# An antibody Fv against a 2Fe-2S cluster binding domain

Our target is a 2Fe-2S iron-sulfur cluster binding domain-containing protein from Eubacteriales.

Target sequence: MNDYRITDGATGEAFLCHSDENLLAAMRRSGKGPIKTGCFGGGCGVCKVRISDGRYHVFKKMSRAHISPEEEEQSIVLACCVKPLSNITLIKA

Starting Fv, numbered sequentially along each chain: VH: EVQLVESGGGLVQPGGSLRLSCAASGFTISKSRMHWVRQAPGKGLEWVASILLPSGKTSYADSVKGRFTISADTSKNTAYLQMNSLRAEDTAVYYCARKPVMDDDGIVDPNRAFLYWGQGTLVTVSS VL: DIQMTQSPSSLSASVGDRVTITCRASQSIFRNLAWYQQKPGKAPKLLIYSATRLESGVPSRFSGSRSGTDFTLTISSLQPEDFATYYCQQLWTGILTFGQGTKVEIK

Predicted starting complex, target first:
């Protein structure tokens, strides 16, 4: 079980994410990262980020209503649908 | 083995038209972004156009917008560049290129660059 | 569009020399920069991606570094096969741009 360092590319703020933990869960647990608002029944649709560096696993299919194929190719993802495979730098999309 | 093979280059008059092909093997283009990059003799590399499949969304450099059309036929695993209203400054070797993106297991490395290039096809626009 | 300003445009060096080529982006591209080598009559070959990561099969004498929007390709000990033209490329936006190129000549 590895922990990876996740860095907010806009601020330089960093926090840990477990290899088996999604990026949104890690932001909520740490109180850090670009997603600052709570999800009051909205869920993954508001957790859009762009991964600027690092490998990740898309473990949950992302809805095309929220992530277009063009966005996905640009590494824009729903943070609740991805887990880190290395240290990650991300920004709010 | 991943291969990209360009074809369709040749000599053409100003104002003429030419269609380039990029035949892909070793992967399917149906979930890929395919690119054209050109290089005028003795000059640097210039990105020209891209198409993202399956959506078909295209992007173009300003220098070719309105004259060039990128397209693809996924049943033939081939991308195309239709070049119309050709000018002398379009003379170049034209490469097709692709970067690796997501594998079949859903693993993504967003910082990959153009690992795969074709060998290029020469287009000469001259009277 | 993001401008990539590459320097020098050419350089001449001896086998064994340390060679440094630089690229400056006109705005932040984070680590989304690649370095390519191109020999006459050939397609470009990827050397470095993500600013600092060596592509598989590329000799370890090649390295990349980043400081903000300034990026550097270094060849620690130039070899005869390293004469070529080198290009940087940004891949952060959908309109991709290359540096102007640096021709490396071996004495």
């Amino acid at each position: 079980m590895n922990d990876y360092r996740i860095t907010d590319g806009a601020t330089g703020e960093a926090f840990l994410c477990h290899s088996d933990e999604n990026l949104l869960a890690a932001m909520r647990r740490s109180g850090k990262g670009p997603i600052k608002t709570g999800c009051f029944g909205g869920g993954c649709g508001v957790c859009k980020v762009r991964i600027s560096d690092g490998r990740y696993h898309v473990f949950k299919k992302m809805s095309r209503a929220h992530i277009s194929p063009e966005e996905e190719e640009q590494s824009i993802v729903l943070a609740c649908c991805v887990k880190p495979l290395s240290n990650i730098t991300l920004i709010k999309a | 083995e991943v291969q990209l093979v360009e074809s369709g280059g040749g000599l053409v008059q100003p104002g003429g038209s030419l269609r380039l092909s990029c035949a892909a093997s070793g992967f399917t283009i149906s979930k890929s972004r395919m690119h054209w990059v050109r290089q005028a003799p003795g000059k640097g590399l210039e990105w020209v156009a891209s198409i993202l499949l399956p959506s078909g969304k295209t992007s173009y450099a300003d220098s070719v917008k309105g004259r060039f059309t990128i397209s693809a036929d996924t049943s033939k695993n081939t991308a195309y560049l239709q070049m119309n209203s050709l000018r002398a400054e379009d003379t170049a070797v034209y490469y097709c290129a692709r970067k690796p993106v997501m594998d079949d297991d859903g693993i993504v490395d967003p910082n990959r660059a153009f690992l795969y290039w074709g060998q290029g096809t020469l287009v000469t626009v001259s009277s | 569009d993001i401008q990539m300003t590459q320097s020098p445009s050419s350089l001449s060096a001896s086998v064994g020399d340390r060679v440094t080529i630089t690229c400056r982006a006109s705005q932040s591209i984070f680590r989304n920069l690649a370095w390519y080598q191109q020999k006459p009559g050939k397609a470009p070959k990827l050397l470095i991606y993500s600013a600092t990561r060596l592509e598989s099969g590329v000799p370890s004498r090649f390295s990349g570094s980043r400081s903000g929007t300034d990026f550097t390709l270094t060849i620690s000990s130039l070899q005869p096969e390293d004469f070529a033209t080198y290009y940087c490329q940004q891949l952060w936006t959908g309109i991709l741009t290359f540096g102007q190129g640096t021709k490396v000549e071996i004495k």

Every structure and binding outcome here is computed, not measured.

## The heavy-chain loops and their light-chain neighbours

We begin with VH p.Arg33Phe + p.Lys99Arg + p.Val108Leu. VH Arg33 and VH Lys99 form salt bridges with the target's Glu73, while VH Val108 rests against target Tyr56 and pairs with its backbone. The variant shows far poorer predicted binding. It cannot be placed reliably on the target, so we have no contacts to read. Losing a positive charge beside Glu73 is one plausible cause.

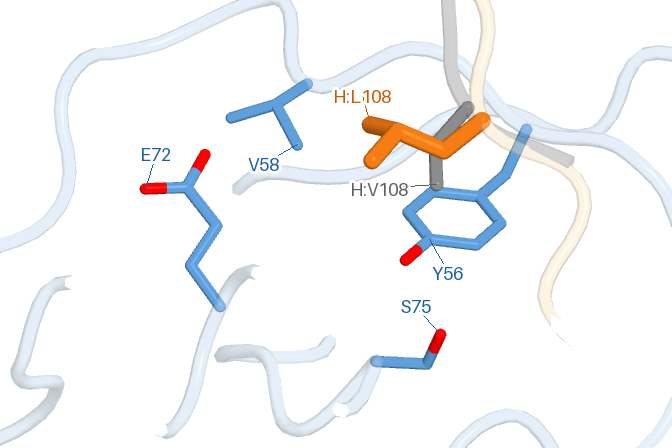
VH p.Val108Leu near target Tyr56, Val58, Glu72 and Ser75, with the old side chain gray, the new one orange and the target blue. Each close-up shows one of several predicted models, with close polar atoms joined by dashes; the text goes by what most predictions agree on, which may be fewer bonds.

Next is VH p.Gly106Arg, in CDR-H3, where glycine hydrogen-bonds backbone to backbone with target Val58. I'd call this a predicted winner, and it becomes the running best. Arginine keeps that bond and lies against target His57, although VH Met102 loses Val58 and VH Asp105 loses His57. The side chain may help by covering more surface or stiffening a flexible loop.

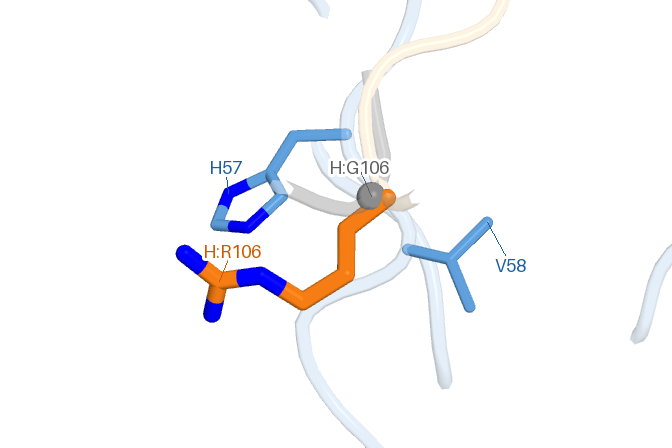
VH p.Gly106Arg with target His57 and Val58.

Now take VH p.Leu52Phe + VL p.Gly94Asn. The leucine touches the target's helical Glu70 and Glu73; the glycine only grazes its Gln74. Bottom line: improved predicted binding, and both swaps carry forward. Phenylalanine also reaches target Pro69, a good partner for an aromatic ring, and asparagine hydrogen-bonds to Gln74. Either could explain the gain.

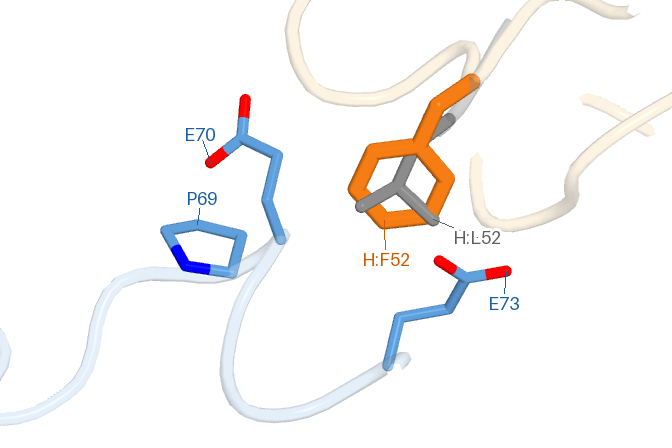
VH p.Leu52Phe with target Pro69, Glu70 and Glu73.

Consider VH p.Arg106Gly + VL p.Asn32Glu + VL p.Asn94Gly. The old residues hydrogen-bond to the target's Val58 backbone, Ser52 backbone and Gln74, respectively. Benchmarked against the running best, this design ranks far lower for predicted binding. The Val58 bond survives, but the other bonds go. Glutamate's side chain cannot donate a hydrogen bond as asparagine's does, which may add to the cost of undoing earlier swaps.

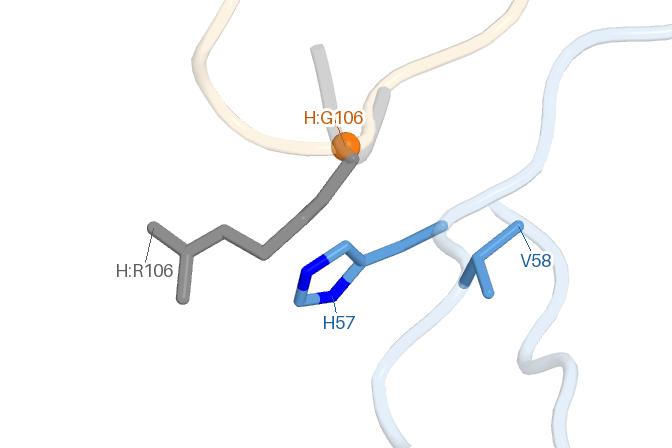
VH p.Arg106Gly with target His57 and Val58.

Then comes VH p.Arg106Gly + VH p.Pro110Ile + VL p.Trp92Tyr. The arginine pairs with target Val58, and the proline sits against target Gly54 and Tyr56. The tryptophan, in CDR-L3, spans the target's Arg50, Ser52 and Ile91. This variant shows much poorer modelled binding. Glycine keeps the backbone pairing and isoleucine touches more of the target, but tyrosine retains only Arg50. That shrunken aromatic footprint is one suspect.

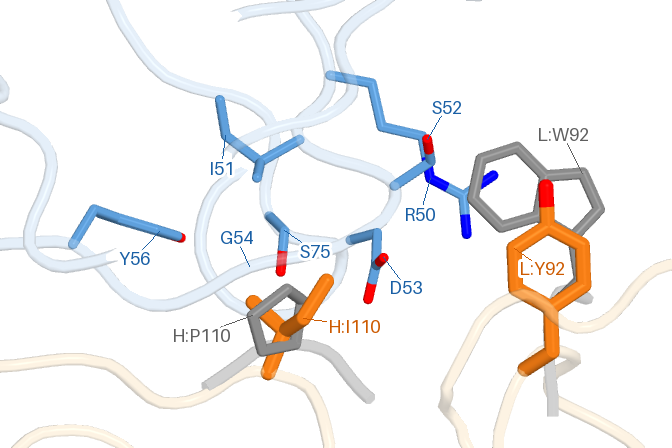
VH p.Pro110Ile + VL p.Trp92Tyr beside target Arg50 through Gly54, Tyr56 and Ser75.

## Around target Ser52 and Asp53

VH p.Arg112Lys changes a CDR-H3 residue with no lasting hold on the target. I'd call it a predicted loser. Lysine makes no consistent contact either, and VH Pro110 gains target Ser75, so the contacts don't explain the drop.

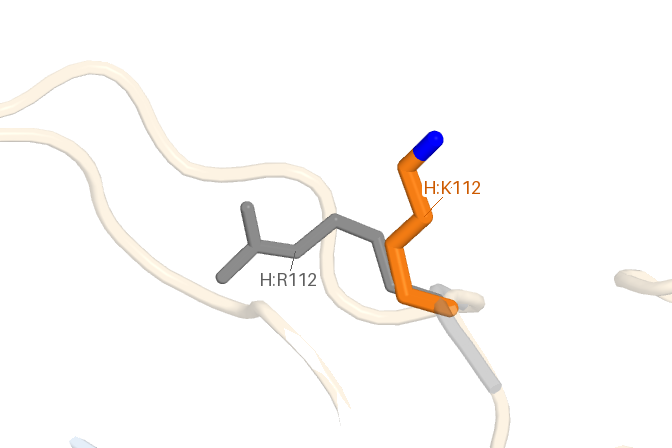
VH p.Arg112Lys, with no target residue near enough to draw.

With VL p.Arg31Asp + p.Ser50Glu, we replace a salt bridge and a hydrogen bond to target Asp53. Bottom line: far poorer predicted binding. Both new carboxylates sit near Asp53, itself negative, and VH Asn111 loses its bond to the target's Gly54 backbone. Repulsion in place of attraction is the likely reason.

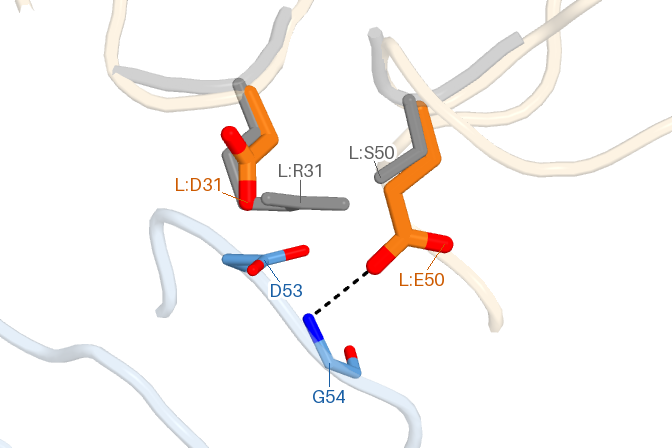
VL p.Arg31Asp + p.Ser50Glu with target Asp53 and Gly54.

Next we have VH p.Arg112Lys + VH p.Phe114Leu + VL p.Asn32Arg. Neither VH residue engages the target consistently, while the asparagine, in CDR-L1, bonds to the target's Ser52 backbone. Benchmarked against the running best, this design ranks higher for predicted binding, and all three swaps carry forward.

The new VH side chains still make no lasting contact. VL Arg32 hydrogen-bonds to the target's Ile51 and Ser52 backbone and to Ser75, despite the like charge of nearby target Arg50. VH Asn111 also gains a bond to target Asp53. Arginine's long reach and hydrogen-bond donors make it the likeliest contributor, though it is not tested alone.

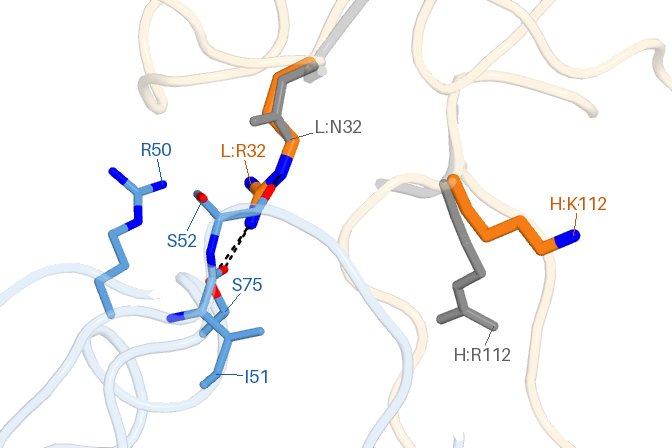
VL p.Asn32Arg + VH p.Arg112Lys, with target Arg50, Ile51, Ser52 and Ser75.

Here is VH p.Pro110Ile by itself, where proline now touches target Tyr56 and Ser75. The variant shows far poorer predicted binding. Isoleucine adds the target's Ile51, Ser52 and Asp53, but neighbouring VH Asn111 loses its bond to the Ser52 backbone. Proline probably holds the loop in a useful shape, and extra contact need not make up for losing it.

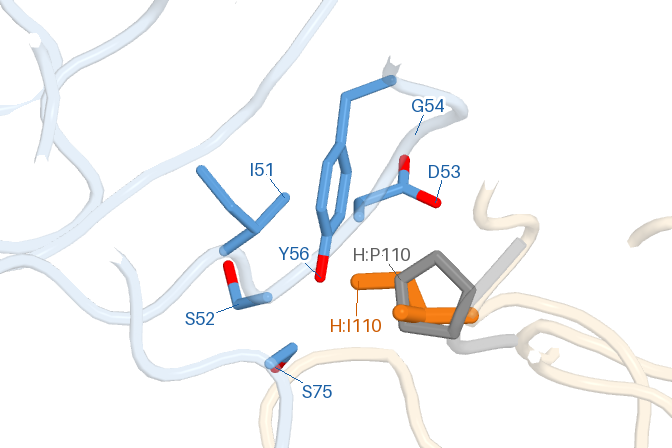
VH p.Pro110Ile with target Ile51 through Gly54, Tyr56 and Ser75.

## From the target's helical patch to its strands

VH p.Ser55Thr alters a CDR-H2 serine that hydrogen-bonds to target Glu70. I'd call it neutral for predicted binding, so serine stays. Threonine keeps the bond and leans on target Pro69 and Glu70. Apparently the shared hydroxyl is enough, and the methyl adds little.

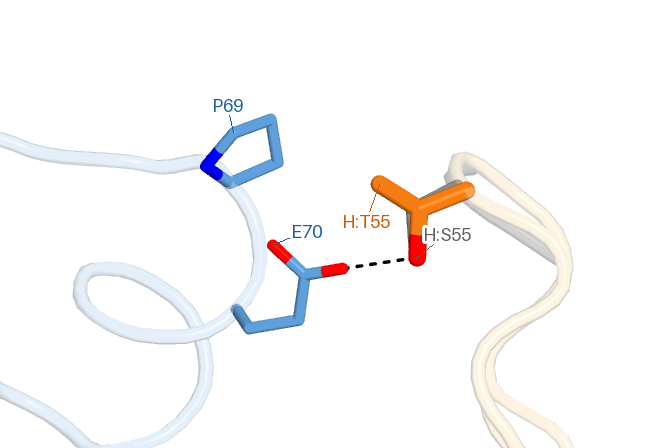
VH p.Ser55Thr with target Pro69 and Glu70.

VH p.Ile107Val shortens a side chain resting on target Leu85. Bottom line: modelled binding is essentially unaffected, and we keep isoleucine. Valine still reaches Leu85, so either branched hydrophobic residue seems to serve.

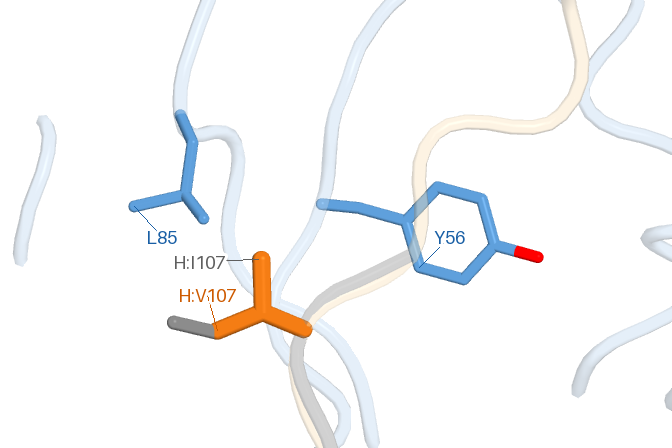
VH p.Ile107Val with target Tyr56 and Leu85.

Now for VH p.Phe52Met + VL p.Trp92Phe. The phenylalanine covers target Pro69, Glu70 and Glu73; the tryptophan covers target Arg50, Ser52 and Ile91. Benchmarked against the running best, the pair ranks far lower for predicted binding. Methionine loses Glu73, the smaller VL ring loses Ser52, and VH Asn111 loses its bonds to the target backbone. Broad rings may fill both sites better, but we cannot divide the blame.

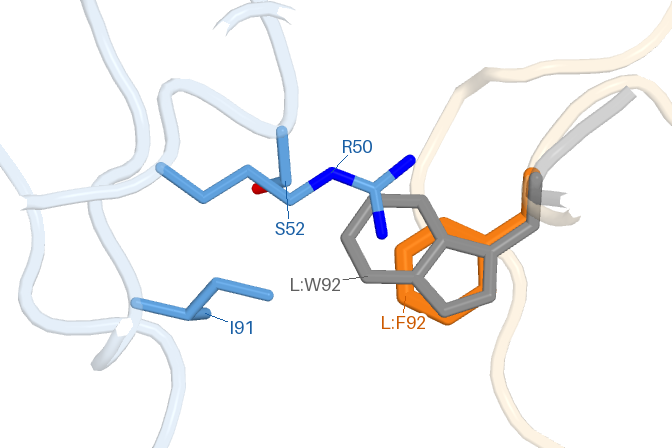
VL p.Trp92Phe with target Arg50, Ser52 and Ile91.

VL p.Arg53Ile removes a CDR-L2 arginine that forms a salt bridge with target Asp53 in the starting design but has no consistent contact in the running best. The variant shows about the same predicted binding and is not kept. Isoleucine does not engage either, suggesting that Asp53's other partners suffice.

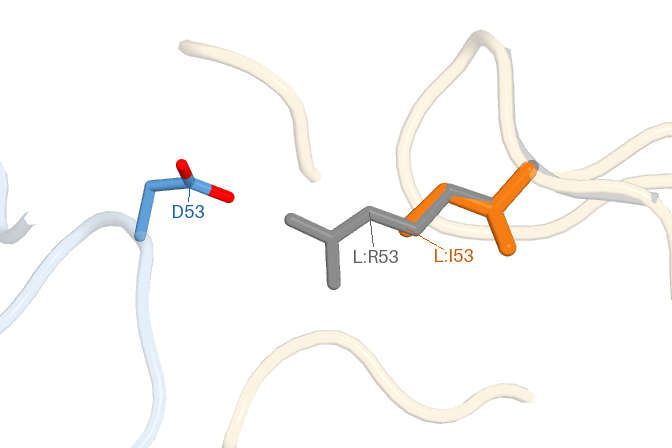
VL p.Arg53Ile with target Asp53.

## CDR-H3 and the light-chain contacts

VH p.Pro110His returns us to the proline against target Tyr56 and Ser75. I'd call this a predicted loser, by a smaller margin than isoleucine. Histidine keeps both contacts and bonds to the backbone of target Glu72 and Glu73, but VH Asn111 loses its bonds to the target's Ser52 and Gly54. Again, the cost seems to fall next door.

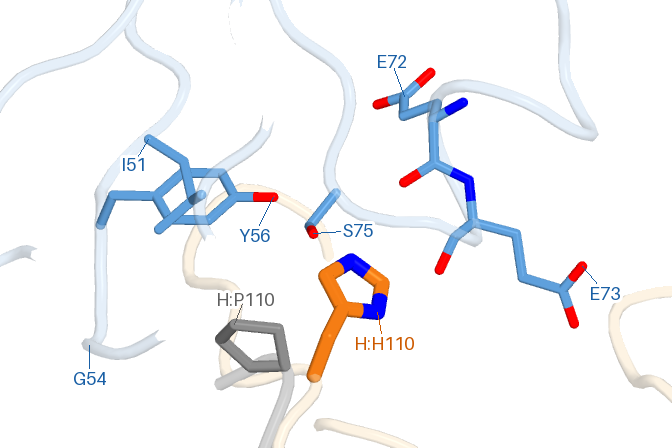
VH p.Pro110His with target Ile51, Gly54, Tyr56, Glu72, Glu73 and Ser75.

Take VH p.Arg106Gly + VL p.Arg31Phe + VL p.Trp92Tyr. On the target, the old residues supply the Val58 backbone pairing, an Asp53 salt bridge, and cover for Arg50, Ser52 and Ile91. Bottom line: much poorer predicted binding. The pairing persists, but phenylalanine merely brushes Ser52, and tyrosine bonds to Arg50 while giving up Ser52 and Ile91. Lost charge pairing and lost cover probably both contribute.

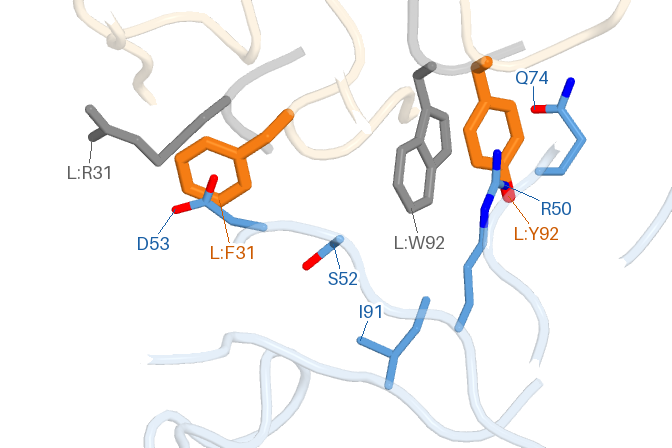
VL p.Trp92Tyr + p.Arg31Phe with target Arg50, Ser52, Asp53, Gln74 and Ile91.

Next is VH p.Arg106Trp + VH p.Pro110Met + VL p.Thr93Leu. The arginine pairs with target Val58, the proline meets target Tyr56 and Ser75, and the threonine skims target Gln74. Benchmarked against the running best, this design ranks far lower for predicted binding. Tryptophan keeps the pairing, methionine adds target Ile51, and leucine makes no lasting contact. VH Asn111 again loses its bonds to the target backbone, which points toward the proline swap without isolating it.

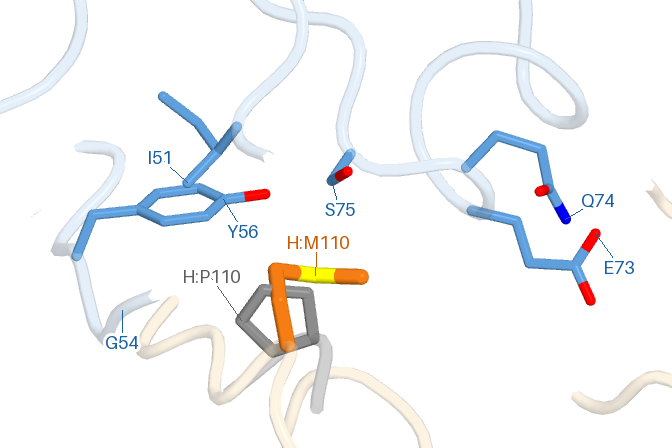
VH p.Pro110Met with target Ile51, Gly54, Tyr56 and Glu73 through Ser75.

## CDR-H2 and the hydrogen-bond network

VH p.Lys57Asn replaces a lysine lying against target Glu70. The variant shows essentially unchanged predicted binding, so lysine stays. Asparagine keeps the contact and adds a hydrogen bond, while VH Arg106 picks up target Phe59. A positive charge appears unnecessary here.

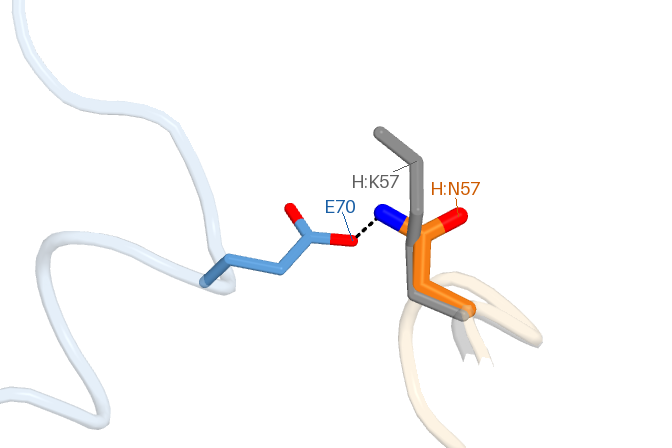
VH p.Lys57Asn with target Glu70.

Now consider VH p.Lys57Tyr + VH p.Asn111His + VL p.Arg32Thr. The lysine touches target Glu70. The asparagine bonds to the target's Ser52, Asp53 and Gly54, and the arginine to its Ile51, Ser52 and Ser75. I'd call this a predicted loser by a wide margin. Tyrosine spreads over target Pro69, Glu70 and Glu73, while VH Phe52 and VH Ser55 lose Glu70. Histidine keeps only the hydrogen bond to Gly54, and threonine makes no lasting contact. The dismantled network probably matters, though crowding in CDR-H2 may too.

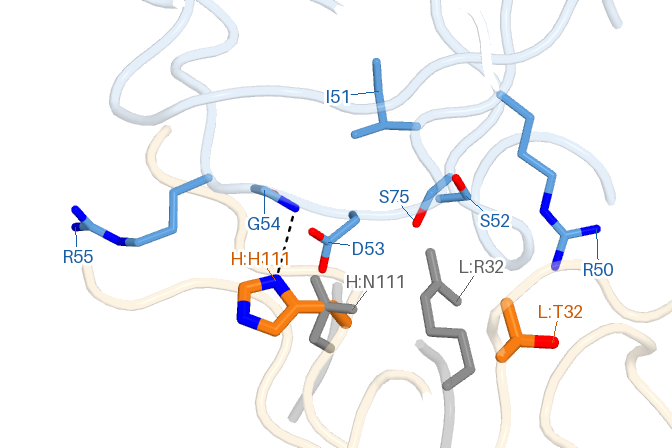
VH p.Asn111His + VL p.Arg32Thr with target Arg50 through Arg55 and Ser75.

## What this target wants

The best design overall carries VH p.Leu52Phe + p.Gly106Arg + p.Arg112Lys + p.Phe114Leu and VL p.Asn32Arg + p.Gly94Asn. Its interface is modelled with confidence, and its predicted binding is far better than the starting design's.

Final Fv: VH: EVQLVESGGGLVQPGGSLRLSCAASGFTISKSRMHWVRQAPGKGLEWVASIFLPSGKTSYADSVKGRFTISADTSKNTAYLQMNSLRAEDTAVYYCARKPVMDDDRIVDPNKALLYWGQGTLVTVSS VL: DIQMTQSPSSLSASVGDRVTITCRASQSIFRRLAWYQQKPGKAPKLLIYSATRLESGVPSRFSGSRSGTDFTLTISSLQPEDFATYYCQQLWTNILTFGQGTKVEIK

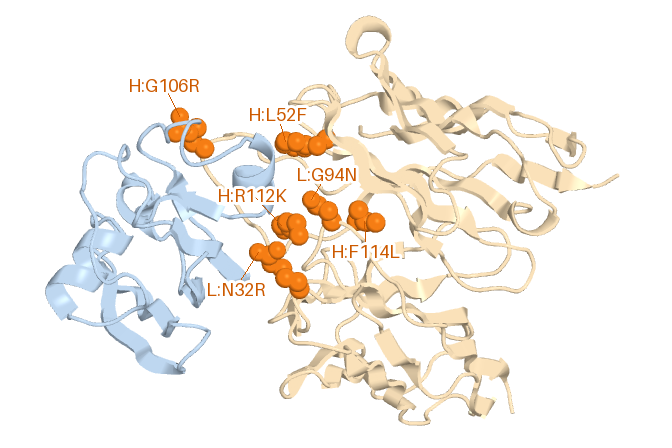
The final complex, with the target pale blue, the binder pale orange and side chains that differ from the start as orange spheres.

Around the target's Ile51 to Gly54, the predictions favor hydrogen-bond donors: VH Asn111 and VL Arg32 for the backbone, with VL Arg31 and VL Ser50 meeting Asp53. They favor proline at VH 110 and, judging from combined swaps, tryptophan at VL 92 across target Arg50, Ser52 and Ile91.

Along target Tyr56 to Val58, they favor backbone pairing by VH Val108 and VH 106, where arginine outranks glycine. On the helical patch, the favored design places VH Phe52 over target Pro69, VH Arg33 against target Glu73 and VL Asn94 at target Gln74. Conservative swaps at VH 55 and 107 are tolerated, as are VH Asn57 and VL Ile53.

The predictions argue against acidic side chains near target Asp53, smaller rings at VL 92, and swaps that gain contact while costing VH Asn111 its hydrogen bonds.